# Nanobody mutations against a *Bosea* beta sandwich domain protein

The target is a glycosyl hydrolase family 30 beta sandwich domain-containing protein from *Bosea*.

Target sequence: MLTGNGYLNLRDGSRTEVAYQFAADYDDHRAGYLLFDTAAFDDSSFCHRLTLDCDDGTCVVVVVMNHSDKHLAVTGRVLAPPVEVA

Starting nanobody sequence: EVQLVESGGGLVKPGGSLRLSCAASGFTISTYDLAWFRQAPGKEREFVSAIWRDGITRYADSVKGRFTISRDNAKNSLYLQMNSLRAEDTAVYYCAAAKPPYSISFSGRGIRYWGQGTLVTVSS

This is the structural model for those sequences.
């Protein structure tokens, strides 16, 4: 399980710090939870692809599968620089 | 004790400028996301500008290009430089602060720390 903090960029242009808990963290794939006060935002803020700017410098593009007042359940992929074939 | 105290409001003619200040005490602003909101008479409180801990800023469309948010961590203070003021900018201006699990949402819902407000009047 990969955990940390980052900023989720929402559809309306606002940003919120989240704690993330990724149970799936193999290769560029991520799946898990973003923890924050989701009730502070309209549900339309969670549509489509969102970007998570992790404190460690990683950027993850996520899609929200479902949510509660305290979390989003997400799947996503790390945005990686171009990979050159050895 | 956590406090936010706004100052710098006043009466100004259209086209004029004001600089609002928000002094924080009881916490270090560098660990918080910060924002300005305003409330005109008879209207709901609305988002003006925010600055997040990582330095990213955002502005409401109605103030873009005229207002500048900044913070001074050494003085533990948040600022709003307001230029080219218009009558519709007349409002009580509030500073706000949040850190996880709480956030600066543009609705202001969930923000726990607010100042008392400073009145800005733009009138001929």
């Amino acid at each position: 399980m990969l955990t940390g903090n980052g900023y989720l960029n929402l559809r309306d242009g606002s940003r919120t710090e989240v704690a993330y808990q990724f149970a799936a963290d193999y290769d560029d794939h991520r799946a898990g939870y973003l923890l924050f006060d989701t009730a502070a935002f309209d549900d339309s803020s969670f549509c489509h692809r969102l970007t998570l700017d992790c404190d460690d410098g990683t950027c993850v593009v996520v899609v929200v599968m479902n949510h509660s007042d305290k979390h989003l359940a997400v799947t996503g992929r790390v945005l990686a620089p171009p990979v050159e074939v050895a | 004790e956590v406090q936010l105290v706004e100052s710098g409001g006043g009466l100004v003619k259209p086209g004029g400028s004001l600089r609002l200040s928000c002094a924080a005490s009881g916490f270090t602003i560098s660990t918080y996301d910060l924002a300005w909101f305003r409330q005109a008479p008879g209207k709901e409180r609305e988002f003006v500008s925010a600055i997040w801990r990582d330095g990213i800023t955002r502005y409401a469309d109605s103030v873009k290009g005229r207002f500048t948010i900044s913070r001074d961590n050494a003085k533990n203070s948040l600022y709003l430089q307001m230029n080219s003021l218009r009558a519709e900018d007349t409002a009580v201006y509030y500073c706000a602060a949040a850190k996880p699990p709480y956030s600066i949402s543009f609705s202001g819902r969930g923000i726990r720390y607010w100042g008392q407000g400073t009145l800005v009047t733009v009138s001929s």

All structures and effects on binding described here are computed predictions, not measurements.

## Asp54 to Glu and Phe106 to Tyr

The first design changes binder Asp54 to Glu in CDR2 and Phe106 to Tyr in CDR3. Neither original residue has assignable contacts, because the starting nanobody cannot be placed reliably on the target. Against that start, the pair is predicted to bind worse. Its placement is also uncertain, so contacts offer no explanation, and the start remains the working design.

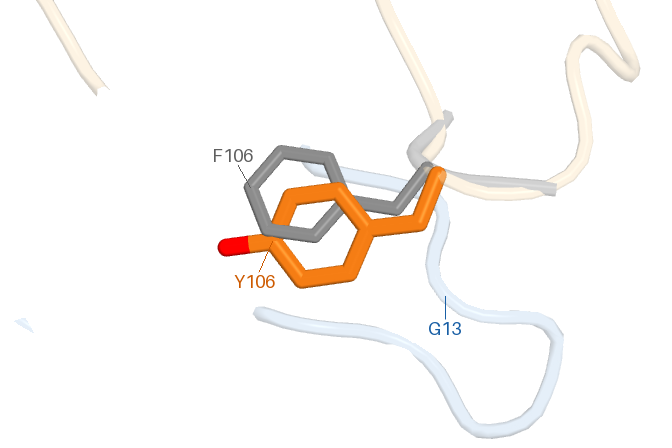
Phe106 to Tyr near target Gly13, with the old binder overlaid on the new pose, the old side chain gray, the new one orange and the target blue. Dashes in these pictures mark polar contacts in a single prediction; the description keeps to bonds found in a majority of the models.

## Pro100 to Leu and Phe106 to Tyr

This design combines Pro100 to Leu with Phe106 to Tyr, both at CDR3 positions without defined contacts. In this binder, the pair is predicted to boost binding greatly, and it becomes the working design.

Leu100 lies against target Glu17, Val18, Ala19 and Phe36. Tyr106 covers target Asp12, Gly13 and Ser14, hydrogen bonding to the backbone of the last two. Burying leucine on a largely nonpolar patch may help anchor the loop, but neither mutation is tested alone.

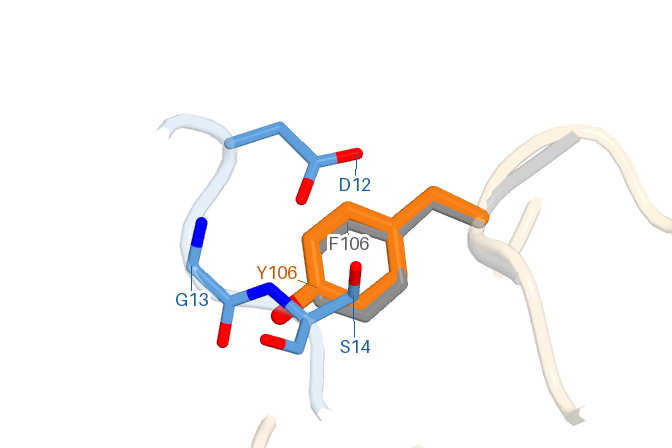
Phe106 to Tyr beside target Asp12, Gly13 and Ser14.

## Tyr102 to Val and Tyr106 to Ile

Binder Tyr102, resting on target Asp37, becomes Val, while Tyr106, covering target Asp12 through Ser14, becomes Ile. Predicted binding falls far below the working design, and no reliable pose remains. The smaller, beta-branched side chains may fit these surfaces poorly, though either could be responsible.

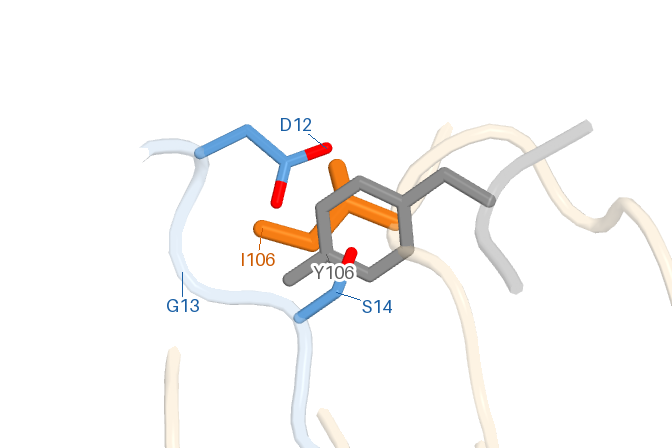
Tyr106 to Ile beside target Asp12, Gly13 and Ser14.

## Arg53 to Lys

Arg53 in CDR2 touches target Tyr7, bonds to it through the binder backbone, and forms salt bridges with target Glu17 and Asp55. Compared with the working design, Arg53 to Lys is predicted to bind better and is kept.

Lys53 retains only the Glu17 bridge, and binder Leu100 loses contact with target Phe36. The shorter cation may sit more comfortably, but the contacts do not explain the gain.

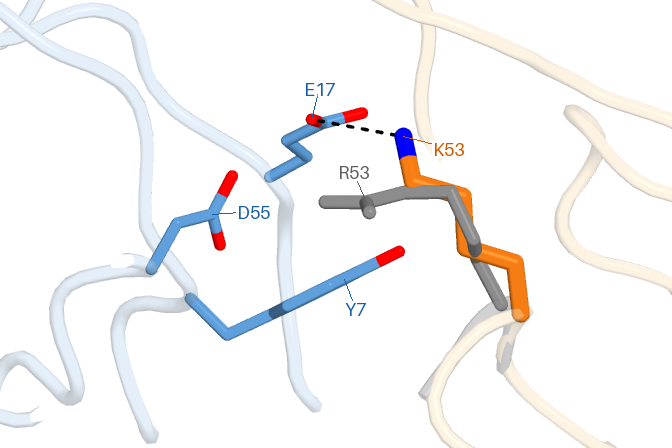
Arg53 to Lys with target Tyr7, Glu17 and Asp55.

## Gly110 to Arg

Gly110 in CDR3 only grazes target Asp37. In this binder, Gly110 to Arg is expected to strengthen binding, and it joins the working design.

Arg110 forms a salt bridge with Asp37 and lies along that residue and target Ala39 and Ala40. Its charged tip and aliphatic stem probably suit an acid flanked by small nonpolar groups. Meanwhile, binder Leu100 regains target Phe36, and binder Arg109 loses its packing against Ala40.

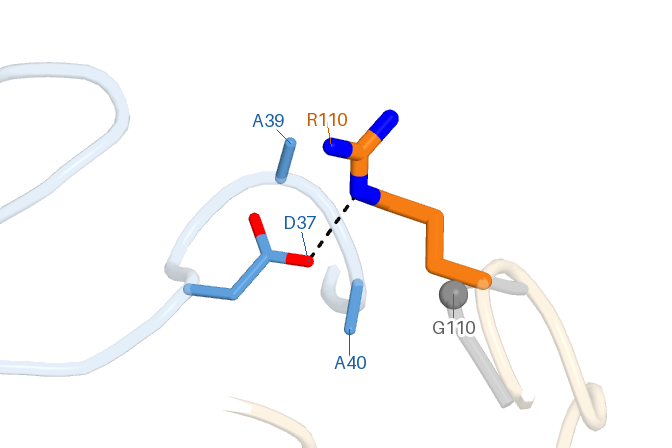
Gly110 to Arg with target Asp37, Ala39 and Ala40.

## Tyr106 to Ser

Binder Tyr106 now covers target Asp12 through Ser14 and hydrogen bonds to the Gly13 backbone. With Tyr106 to Ser, modelled binding drops sharply against the working design.

Serine merely brushes Asp12 and Ser14, suggesting that it is too small to cover this stretch. New packing of binder Arg58 against target Gly13, and of binder Arg109 against target Ala40, does not compensate. Nor does the separation of Arg58 from the like-charged target Arg15.

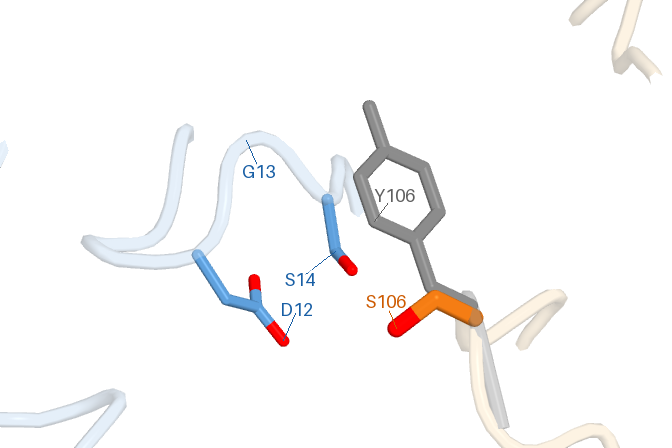
Tyr106 to Ser beside target Asp12, Gly13 and Ser14.

## Arg109 to Tyr

Arg109 in CDR3 hydrogen bonds to the backbone of target Ala39, Ala40 and Phe41, leans on Phe41 and pairs with target Asp42. Relative to the working design, Arg109 to Tyr is predicted to be worse. Tyrosine only rests against Ala40, probably because it cannot replace the charge and multiple hydrogen bond donors of a guanidinium group.

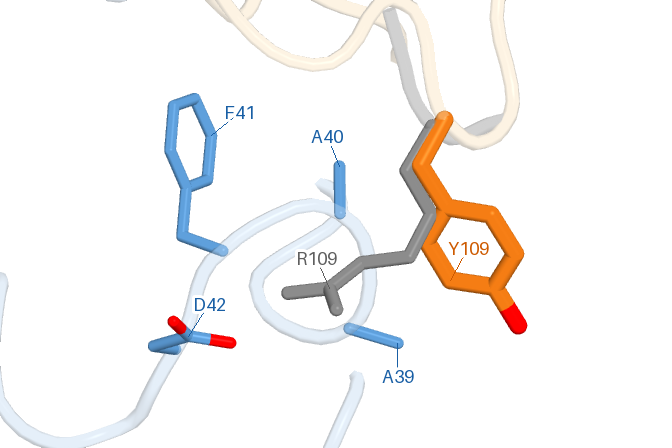
Arg109 to Tyr with target Ala39, Ala40, Phe41 and Asp42.

## Pro101 to Asn

Pro101 in CDR3 sits against target Phe36 and shares a backbone hydrogen bond with target Asp37. In this binder, Pro101 to Asn greatly reduces predicted binding. The pose becomes uncertain. Proline likely supplies both a nonpolar face and a stiff backbone, which the polar, flexible asparagine lacks.

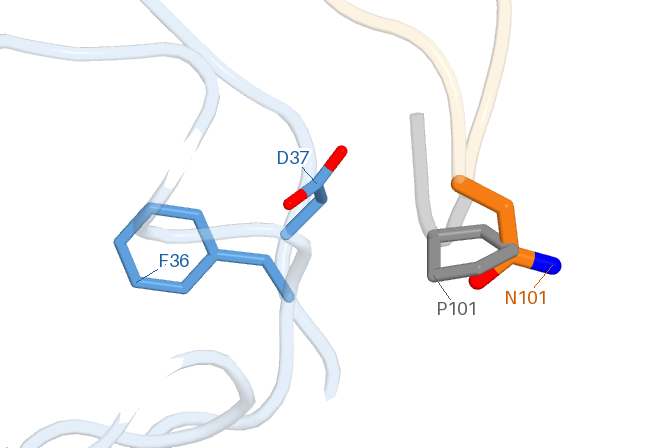
Pro101 to Asn with target Phe36 and Asp37.

## Arg110 to Glu

Arg110 to Glu reverses the charge of the binder residue that pairs with target Asp37 and touches Ala39 and Ala40. Computed binding is far down against the working design.

Glutamate still touches the same residues, but brings a negative charge close to Asp37, so repulsion in place of attraction is the likely cause. Binder Arg109 also loses its hydrogen bond to the Ala40 backbone.

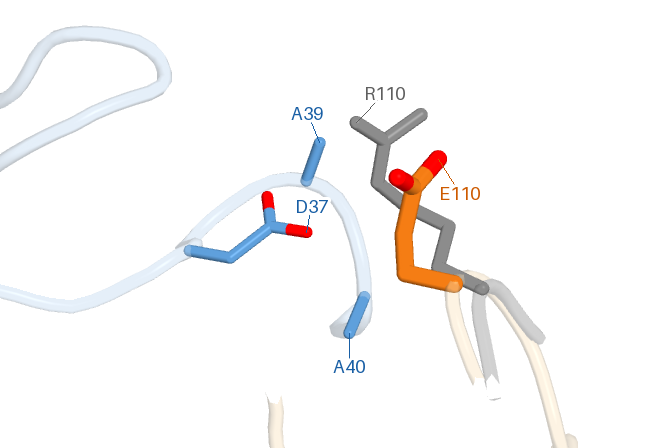
Arg110 to Glu with target Asp37, Ala39 and Ala40.

## Ser103 to Asn and Arg110 to Ile

Binder Ser103, which hydrogen bonds to target Thr16 and touches Phe41, becomes Asn. Binder Arg110, the partner of target Asp37, becomes Ile. Against the working design, the pair is predicted to be much worse, with no dependable pose. Isoleucine cannot form the salt bridge and asparagine may crowd the serine site, but their effects cannot be separated.

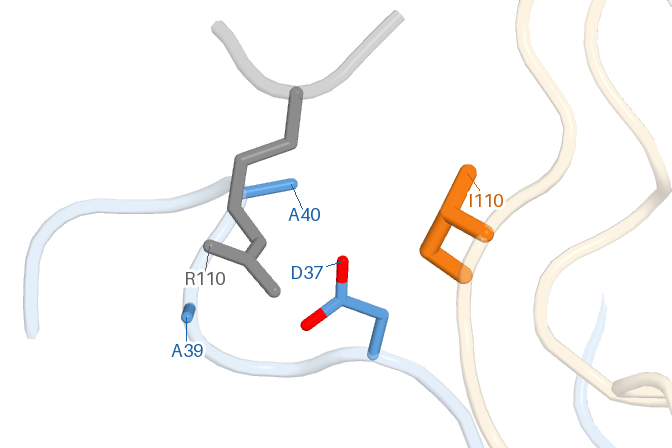
Arg110 to Ile, overlaid on the earlier pose, with target Asp37, Ala39 and Ala40.

## Trp52 to Arg

Trp52 in CDR2 lies against target Tyr7 and Arg15 and hydrogen bonds to the Arg15 backbone. In this binder, Trp52 to Arg is predicted to weaken binding severely. The nanobody no longer docks convincingly, plausibly because a broad aromatic surface gives way to a positive charge beside Arg15.

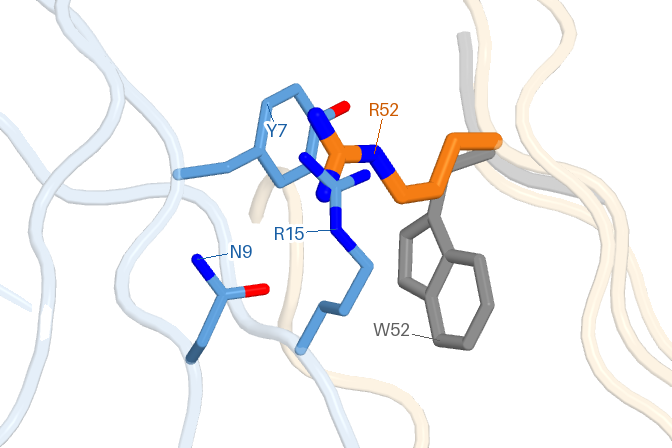
Trp52 to Arg, overlaid on the earlier pose, with target Tyr7, Asn9 and Arg15.

## Asp33 to Ser and Arg110 to Met

Asp33 in CDR1 touches and hydrogen bonds to target Tyr7, close to the like-charged target Glu17. Binder Arg110 bridges to target Asp37. With Asp33 to Ser and Arg110 to Met, predicted binding sinks well below the working design, a large loss that leaves the pose unresolved. Any relief of repulsion near Glu17 seems outweighed by losing the salt bridge, disturbing the Tyr7 contact, or both.

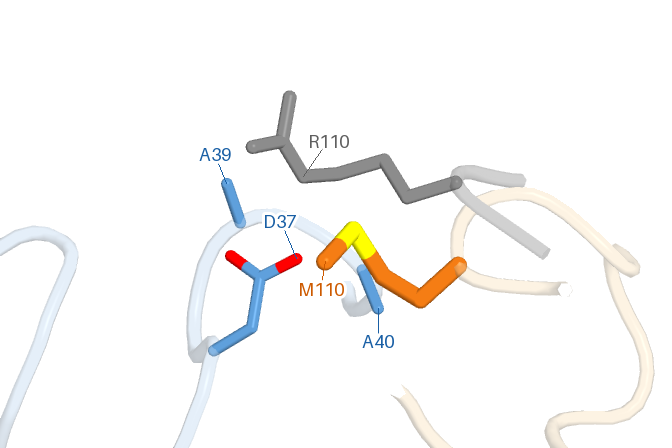
Arg110 to Met, overlaid on the earlier pose, with target Asp37, Ala39 and Ala40.

## Arg110 to His

Arg110 to His alters only the binder side chain spanning target Asp37, Ala39 and Ala40. Compared with the working design, it is predicted to bind far worse and cannot be placed reliably. Histidine is shorter and mostly neutral, which supports the inference that this position needs reach and positive charge.

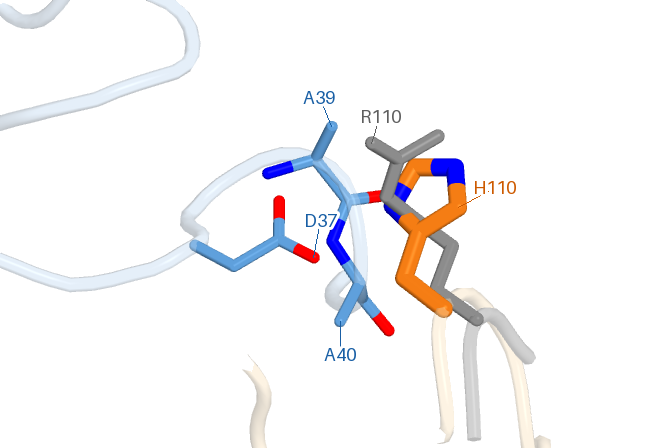
Arg110 to His with target Asp37, Ala39 and Ala40.

## Lys53 to Arg and Asp54 to Ile

Binder Lys53 pairs with target Glu17, while binder Asp54 pairs with target Arg15 and touches Tyr7. In this binder, Lys53 to Arg with Asp54 to Ile sharply reduces expected binding, and no clear pose emerges. Arg53 was compatible with a defined pose earlier, so suspicion falls on the lost carboxylate, although that mutation is not isolated.

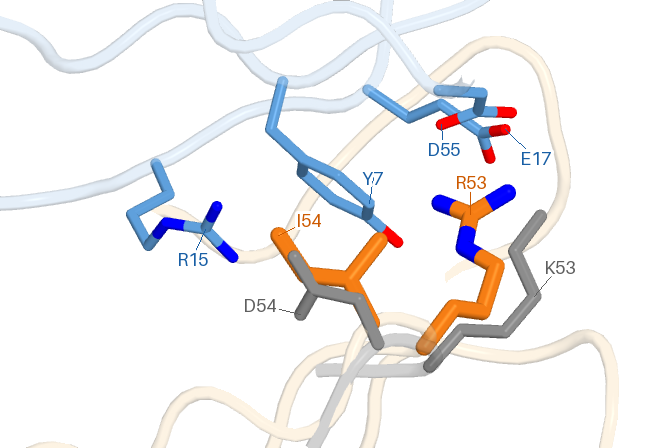
Lys53 to Arg and Asp54 to Ile, overlaid on the earlier pose, with target Tyr7, Arg15, Glu17 and Asp55.

## Asp54 to Asn and Arg58 to Lys

In CDR2, Asp54 bridges to target Arg15, and Arg58 sits near that same arginine while bonding to the target Gly13 backbone. With Asp54 to Asn and Arg58 to Lys, modelled binding falls steeply against the working design. Placement is again uncertain. Neutralizing the aspartate may be costly, or lysine may fail to reach Gly13.

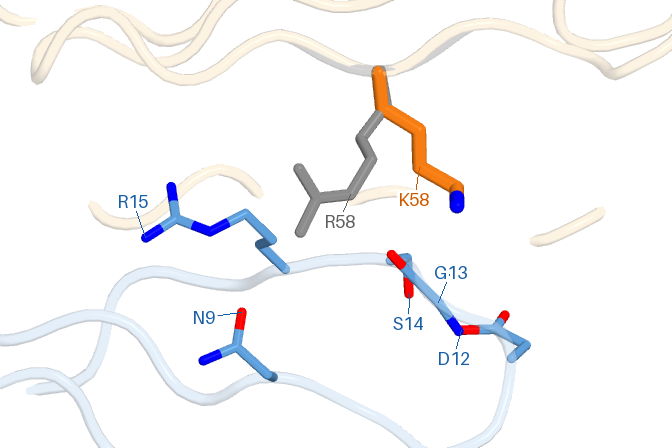
Arg58 to Lys, overlaid on the earlier pose, with target Asn9, Asp12, Gly13, Ser14 and Arg15.

## Tyr106 to Leu

Tyr106 to Leu replaces the binder residue that covers target Asp12 through Ser14 and bonds to Gly13. Predicted binding is about equivalent to that of the working design, which keeps its tyrosine.

Leucine contacts Gly13 and Ser14, and its backbone hydrogen bonds to Ser14. Binder Arg109 gains packing against target Ala40, while binder Leu100 loses target Phe36. Given the serine result, suitably shaped bulk appears to matter more here than aromaticity.

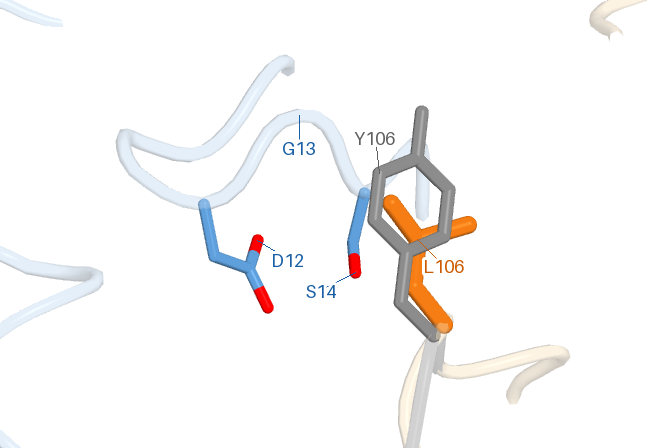
Tyr106 to Leu beside target Asp12, Gly13 and Ser14.

## What the target asks of a binder

The best design carries Arg53 to Lys, Pro100 to Leu, Phe106 to Tyr and Gly110 to Arg. It has a confidently modelled interface and is predicted to bind far better than the start.

Final sequence: EVQLVESGGGLVKPGGSLRLSCAASGFTISTYDLAWFRQAPGKEREFVSAIWKDGITRYADSVKGRFTISRDNAKNSLYLQMNSLRAEDTAVYYCAAAKLPYSISYSGRRIRYWGQGTLVTVSS

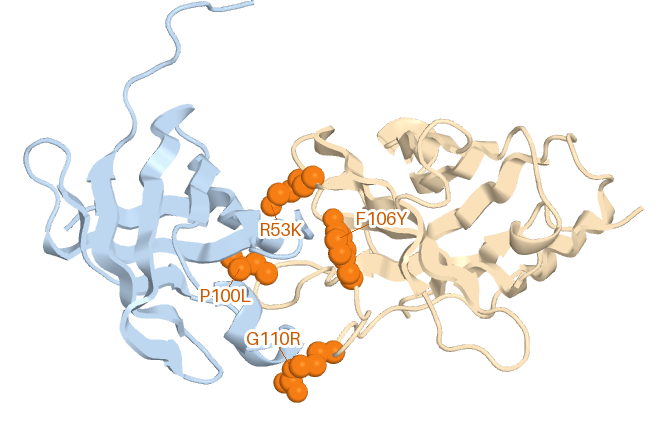
The final complex, with the target pale blue, the binder pale orange and side chains that differ from the start as orange spheres.

In CDR3, the predictions favor nonpolar Leu100 and Pro101 around target Phe36, and tyrosine or leucine at binder position 106 over target Gly13 and Ser14. They also favor arginines at binder positions 109 and 110, facing target Asp42 and Asp37 respectively. In CDR2, they favor aromatic Trp52 against target Tyr7 and Arg15, and lysine over arginine at position 53, opposite target Glu17. Binder Asp54, paired with Arg15, seems worth preserving, as do Asp33, Arg58, Tyr102 and Ser103, though these are changed only in combinations.

On the binder, the predictions argue against serine at 106, asparagine at 101, arginine at 52, and giving up the positive charge at 109 or 110.